Client: The target is ketosteroid isomerase from Oscillatoriophycideae: MSPTEIEQLLIQYYHQVATLNPENWLQTFAEDALVYDPVGKPPLNVQQDAHKFFEILSKFYDKLDVTPEKIFVAGHAAAVNWKMNVVTKNGRTAEAEGIAIIEFNEAGKIQKLQSYWDEAAMKAKLMG

The starting minibinder is: MAKKKKRSKEEEEELLKELVEELEEYAEENGDENLQQLVDALKDAGFPFIAAVAFVFDIIEVLMAEVKKKKKKKKKKKKKKK

The two are predicted to dock like this:
């Protein structure tokens, strides 16, 4: 894939995350792909975990928007600076930002996604 | 090398079970159908999954903080009426 194609795929990826729809989300990943979110925790196996993950998120959040602010493509990987805005069904809000390192396989699918961010800080904002 | 005390997987899953049961009891007592649907989704996903996924674990902690605040408010109102 060209750098421009990778960039477009990642913009679309983050739009698909906001739909909270596991089927759209899964199409971007290799079958055995792993998602580390945040890095330091056990990974999600995307095929095994997507439906239960988004079932829970969709019942807790009204909005989960992630915007790729900057995308840097190098080789078969990209680094993304993202911002996230969430609204819970109870009306609580929070913002977060982080860095994702995304590795692609030869078929142009995401093979590994590693998100670096302070998720505990966002949790604290939601707890008030 | 000093050993850090770590909660085992089984201990963490048991803690999560207790927390989700508390959320379920609260939902039933208050007729909170939205919370009940979320509790059902958490139970369907299973406690090993909840323990492993920070984004999901955090949801339980946010909900528990809210329930504890509401329980304190309810106890305060009960004292004033009596």

Consultant: Every structure here is computed, and every verdict on binding comes from a prediction of the interface, not a measurement.

Client: What does F55I do? The binder's F55 lies against target F53, L57, L64, M84, W117 and M122.

Consultant: It is predicted to stabilize the complex and becomes the baseline. I55 keeps target F53 and W117, adds D37 and gives up the rest. A compact, branched side chain may fit more comfortably than the ring, though the contacts alone don't explain the gain.

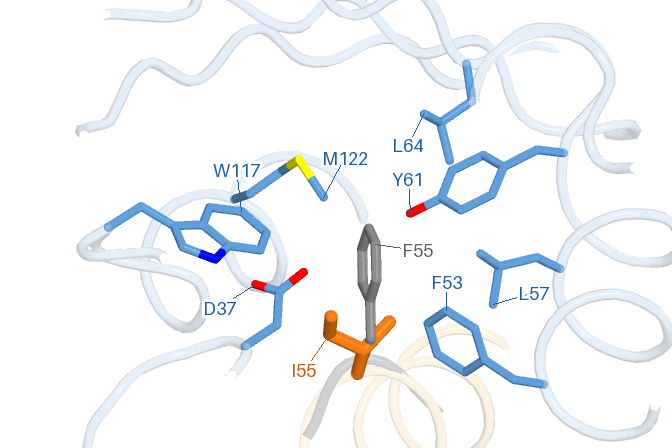
Binder swap F55I near target D37, F53 and W117, with the old side chain gray, the new one orange and target residues blue. These views use one predicted model apiece and draw its polar contacts as dashes; the text goes by what most predictions agree on, which may be fewer bonds.

Client: How about V53I, in a binder loop that touches target L44 and F53?

Consultant: Predicted stability is about the same, so valine stays. Isoleucine reaches the same partners, and its extra carbon seems to add little.

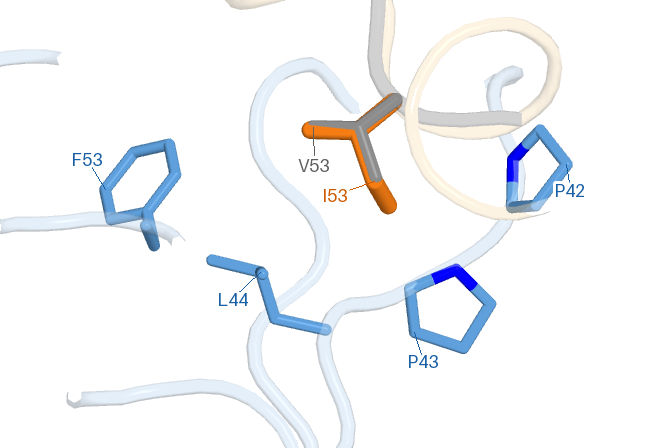
Binder swap V53I beside target L44 and F53.

Client: And A54G? That binder alanine rests against target K41.

Consultant: This swap is predicted to destabilize the complex, so it is dropped. Glycine only grazes target K41 and E119, although binder D58 and the backbone of I55 gain contacts with E119. Losing the methyl probably costs packing and loosens the start of the binder's fourth helix.

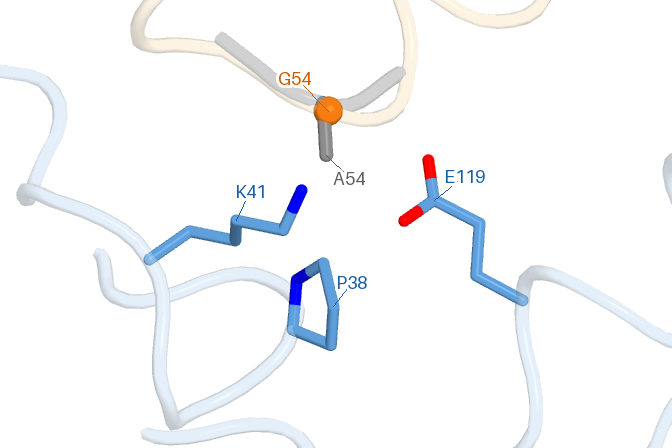
Binder swap A54G near target K41 and E119.

Client: What about F49I? The binder's ring sits among target L44, D49, K52 and F53.

Consultant: The prediction is a strongly destabilized complex, and F49 stays. Isoleucine retains only target D49, and binder I55 loses target D37. This patch appears to need the reach and flat face of phenylalanine.

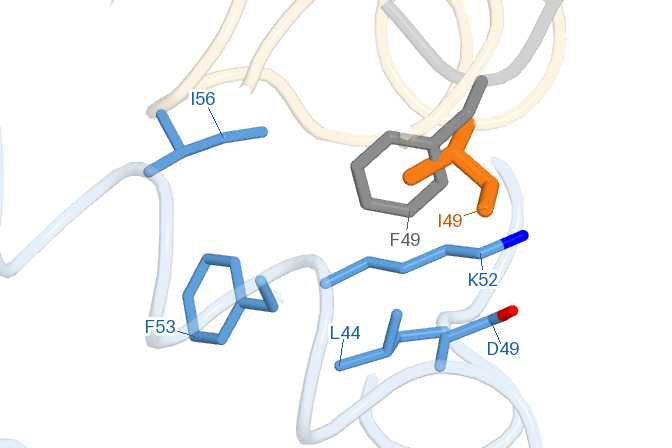
Binder swap F49I among target L44, D49, K52 and F53.

Client: Suppose Q37R, L63I and E66Q come together. Binder Q37 touches target K59, L63 touches target F60, and E66 hydrogen-bonds to target N90.

Consultant: Together they are predicted to destabilize the complex greatly, and none is kept. The binder shifts, and no new side chain holds a lasting contact. Binder L38, V53 and E61 also lose packing against target I56, L44 and K123, respectively. Arginine may be repelled by target K59, but no swap can be singled out.

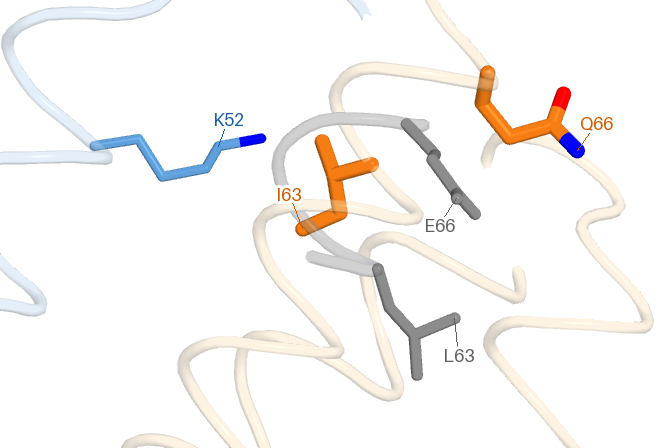
Binder swaps E66Q and L63I, with target K52 drawn and the old binder laid onto the new pose.

Client: What of F49Y, E66Y and K69N? Binder F49 and E66 have the partners just described, while K69 bonds to the backbone of target M127, near the positive R92.

Consultant: A large destabilization is predicted, so the baseline stands. Y49 touches target D49 and K52 and hydrogen-bonds to the backbone of D49 and F53, but no longer packs against L44 or F53. Y66 leans on target N90 and R92 without the hydrogen bond, and N69 has no stable partner. The hydroxyl may pull ring 49 out of place, though the other swaps could be responsible.

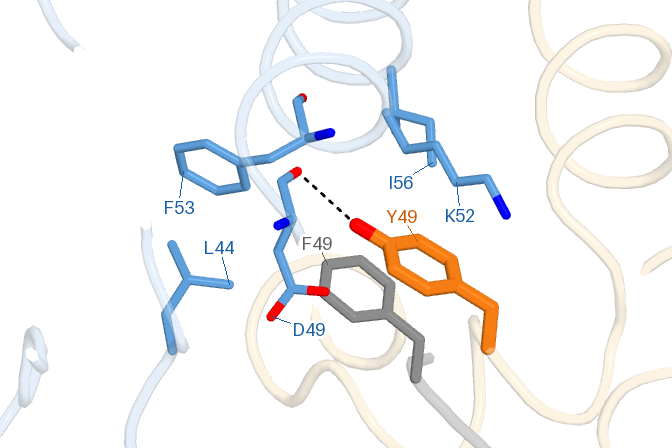
Binder swap F49Y among target L44, D49, K52 and F53.

Client: And V62A, L63Q and K69D? Binder V62 meets target F60, L126 and M127, L63 shares F60, and K69 holds the M127 backbone.

Consultant: This variant is predicted to destabilize the complex severely and is discarded. It has no reliable placement, so new contacts can't be read. Shrinking one hydrophobic side chain and making another polar plausibly uncovers target F60, but the aspartate may contribute too.

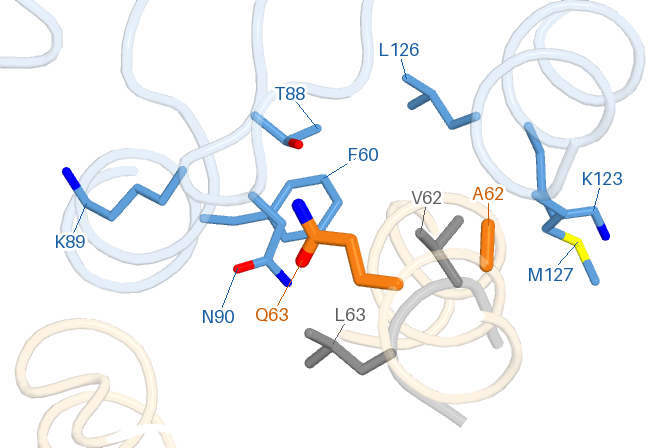
Binder swaps V62A and L63Q near target F60, L126 and M127, with the variant laid onto the earlier design's pose.

Client: What happens with A52R, V62I and E66N? Binder A52 just brushes target P42, V62 sits against target F60, L126 and M127, and E66 bonds to target N90.

Consultant: The set is predicted to stabilize the complex, and all three enter the baseline. R52 lies against target P42 and forms a salt bridge with D49. I62 keeps valine's partners and adds target K123. N66 retains target N90, touches R92 and bonds to the M127 backbone. Elsewhere, binder F49 trades target L44 for I56, K69 gains the target G128 backbone, and E61 loses packing against target K123. Charge pairing, fuller packing and added hydrogen bonding could each help, and their shares are unknown.

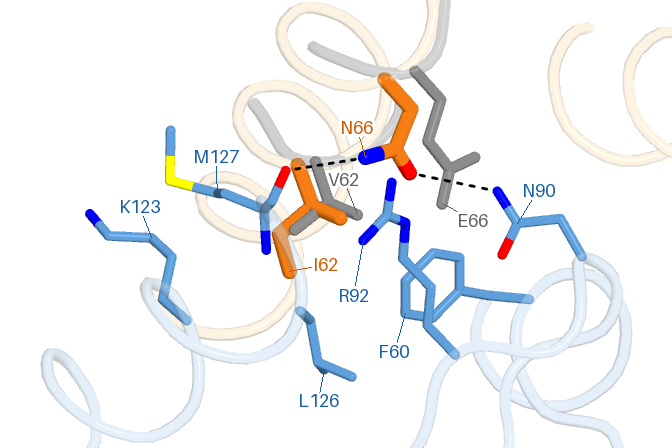
Binder swaps V62I and E66N near target F60, N90, R92, L126 and M127.

Client: What would A54S do, where the binder's alanine touches target K41?

Consultant: It leaves predicted stability essentially unchanged, so alanine remains. Serine keeps target K41, and both it and the binder's I55 backbone hydrogen-bond to target E119. Those bonds may only repay the cost of displacing water. Unlike glycine, serine preserves a small side chain here, which seems sufficient.

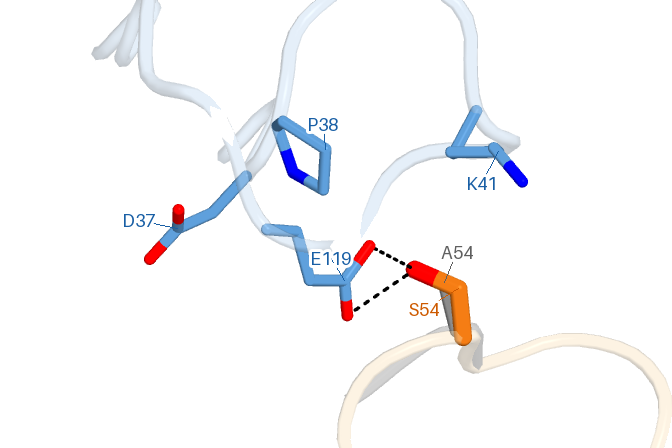
Binder swap A54S near target K41 and E119.

Client: How does A65V fare? Binder A65 contacts target M127.

Consultant: The complex is predicted to be about as stable, and the baseline is unchanged. Valine meets only the same methionine, so its bulk apparently finds nothing more to fill.

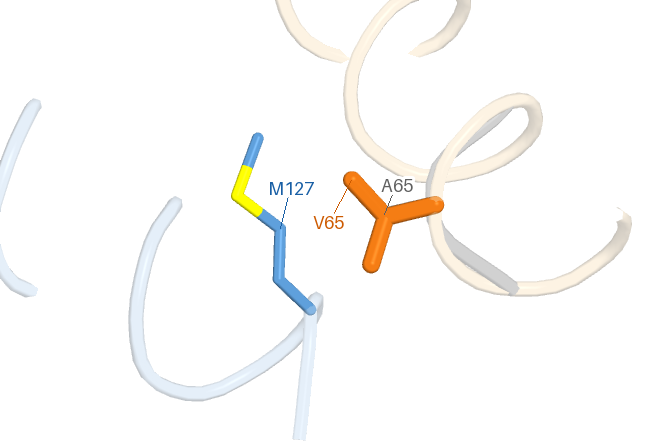
Binder swap A65V beside target M127.

Client: And N34E, where the binder's asparagine skims target K89?

Consultant: No real change in stability is predicted, so it isn't adopted. Glutamate also just skims the lysine, probably too loosely for opposite charges to help. Binder A41 loses target E55 and I56, and F49 loses I56, at no evident cost.

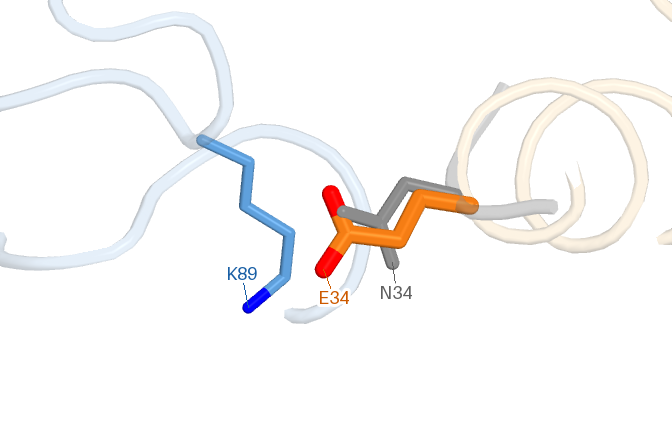
Binder swap N34E near target K89.

Client: What about K6G, K69Q and K71R? Binder K6 and K71 have no regular target partner, while K69 bonds to the backbone of target M127 and G128, close to R92.

Consultant: The effect on the complex is predicted to be neutral, and the lysines stay. G6 and R71 remain unengaged. Q69 keeps target M127, loses G128 and hydrogen-bonds to R92. Relief from like charges may offset the lost bond.

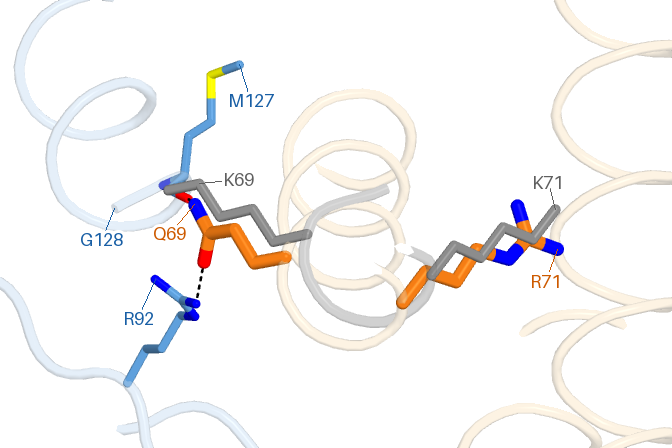
Binder swaps K69Q and K71R, with target R92, M127 and G128.

Client: Consider Q37E, A45R and F49M. Binder Q37 touches target K59, A45 touches target K52, and F49 contacts target D49, K52, F53 and I56.

Consultant: These are predicted to destabilize the complex sharply and are set aside. The binder's position becomes too uncertain to assign contacts. Losing the ring would fit the F49I result, but arginine beside target K52 could also bring crowding and repulsion, and Q37E isn't tested alone.

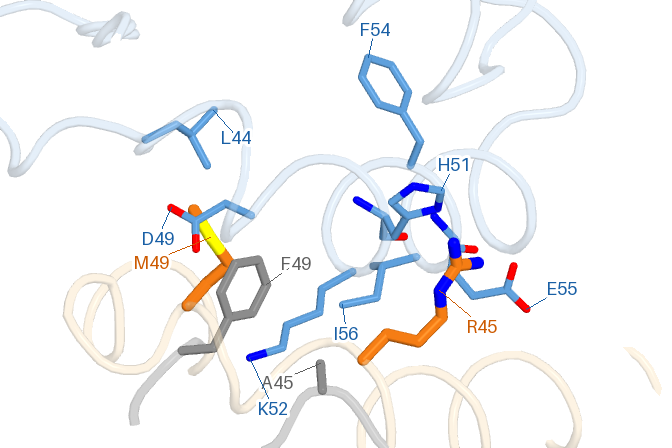
Binder swaps F49M and A45R near target D49, K52 and I56, with the variant laid onto the earlier design's pose.

Client: And L42A, D58Q and N66D? Binder L42 touches target I56, D58 lies against target E119 and forms a salt bridge with K123, and N66 engages target N90, R92 and the M127 backbone.

Consultant: The predicted complex is far less stable, so none carries forward. No trustworthy arrangement emerges. The swaps remove hydrophobic bulk, a salt-bridging charge and an amide hydrogen-bond donor, and any of those losses might matter.

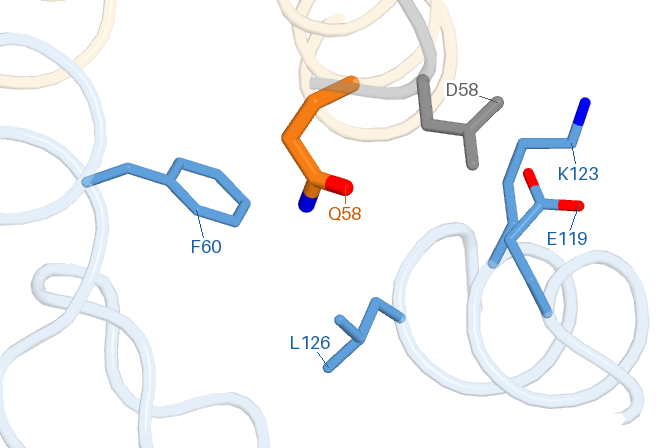
Binder swap D58Q near target E119 and K123, with the variant laid onto the earlier design's pose.

Client: What if A54S and K69Q are joined by K81S? Binder A54 touches target K41, K69 holds the backbone of target M127 and G128, and K81 has no lasting partner.

Consultant: Stability is predicted to stay level, and the baseline holds. S54 keeps target K41 and bonds to E119, while S81 stays free. Q69 bonds to target R92 and both backbone sites, yet brings no gain, suggesting that glutamine and lysine serve about equally well.

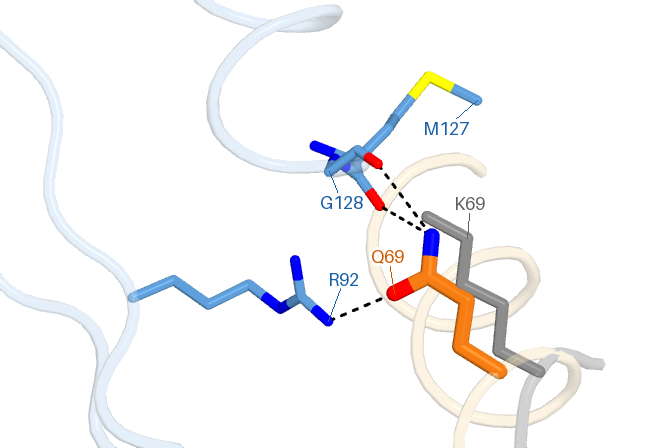
Binder swap K69Q near target R92, M127 and G128.

Client: What does K4R do? Binder K4 makes no consistent contact with the target.

Consultant: It is predicted neither to stabilize nor to destabilize the complex, and isn't kept. Arginine finds no partner either, so this loop position probably contributes little.

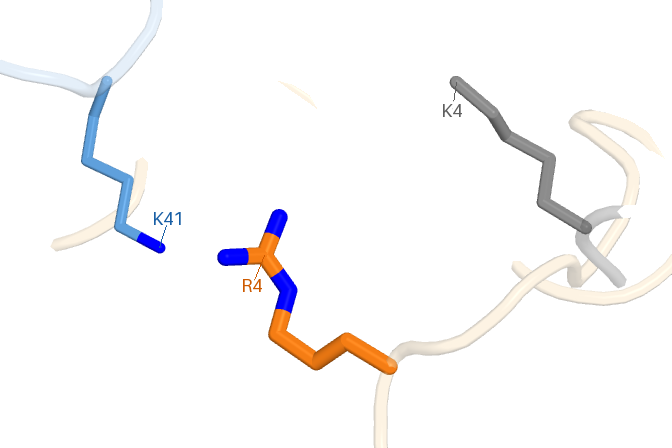
Binder swap K4R, with target K41 drawn and the old binder laid onto the new pose.

Client: How does V53I fare on the present baseline, where binder V53 still touches target L44 and F53?

Consultant: Again, predicted stability hardly moves, and valine stays. Isoleucine has the same partners, so either branched side chain seems adequate. Binder K69 is no longer close to target R92, with no apparent benefit.

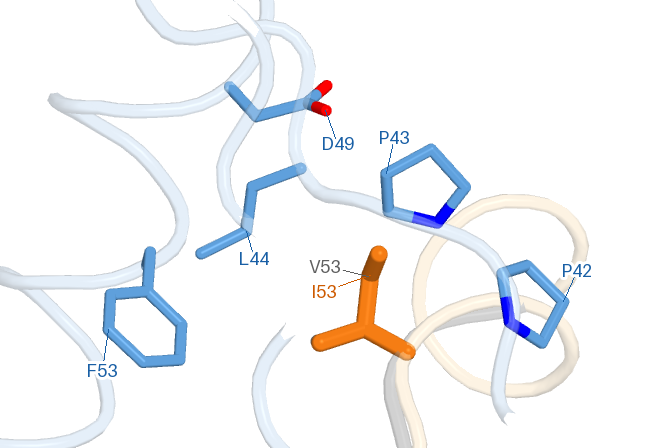
Binder swap V53I beside target L44 and F53.

Client: And D44K? Binder D44 has no settled target contact.

Consultant: The complex is predicted to be just about as stable, so the swap is left out. Lysine forms a salt bridge with target E55, while binder A41 trades target I56 for K59. A bridge at the edge of an interface probably gains little against competing water.

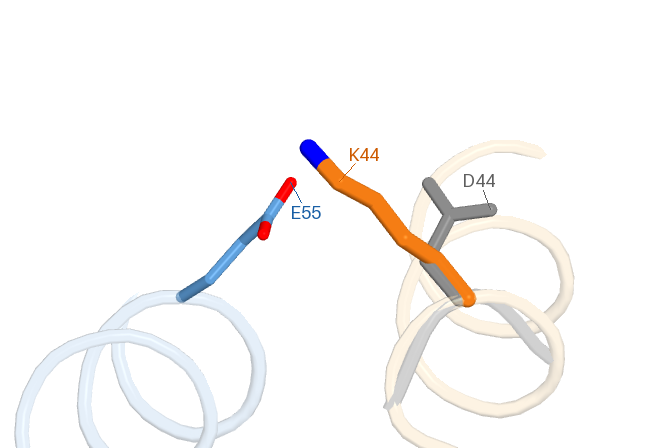
Binder swap D44K beside target E55.

Client: Which design comes out best overall?

Consultant: The one carrying A52R, F55I, V62I and E66N, which has a confidently modelled interface and is predicted to form a more stable complex than the start: MAKKKKRSKEEEEELLKELVEELEEYAEENGDENLQQLVDALKDAGFPFIARVAIVFDIIEILMANVKKKKKKKKKKKKKKK

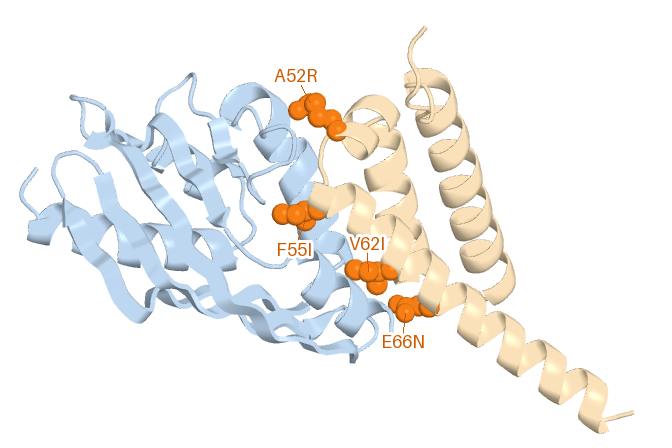
The final complex, with the target pale blue, the binder pale orange and side chains that differ from the start as orange spheres.

Client: So what does this target want from a binder?

Consultant: The predictions favor hydrophobic cover for the target helix bearing F53, I56 and F60, supplied by binder L38, L42, F49, V53, I55, V56, I59, I62 and L63. The clearest preferences, from single swaps, are phenylalanine over isoleucine at binder position 49, the reverse at 55, and alanine or serine over glycine at 54. Valine and isoleucine both suit 53.

Around that core, they favor the combination of binder R52 paired with target D49, I62 reaching target L126 and M127, and N66 bonding to target N90 and the M127 backbone. Binder D58 and E61 offer negative charges to target K123, and lysine or glutamine at 69 can bond to the target's terminal backbone.

The predictions argue against replacing F49. More tentatively, since these swaps come in groups, they disfavor shrinking binder L42 or residue 62, making L63 polar, neutralizing D58, or placing arginine beside target K52 or K59. Extra bulk at binder position 65 and charge changes at 34 or 44 bring no predicted gain.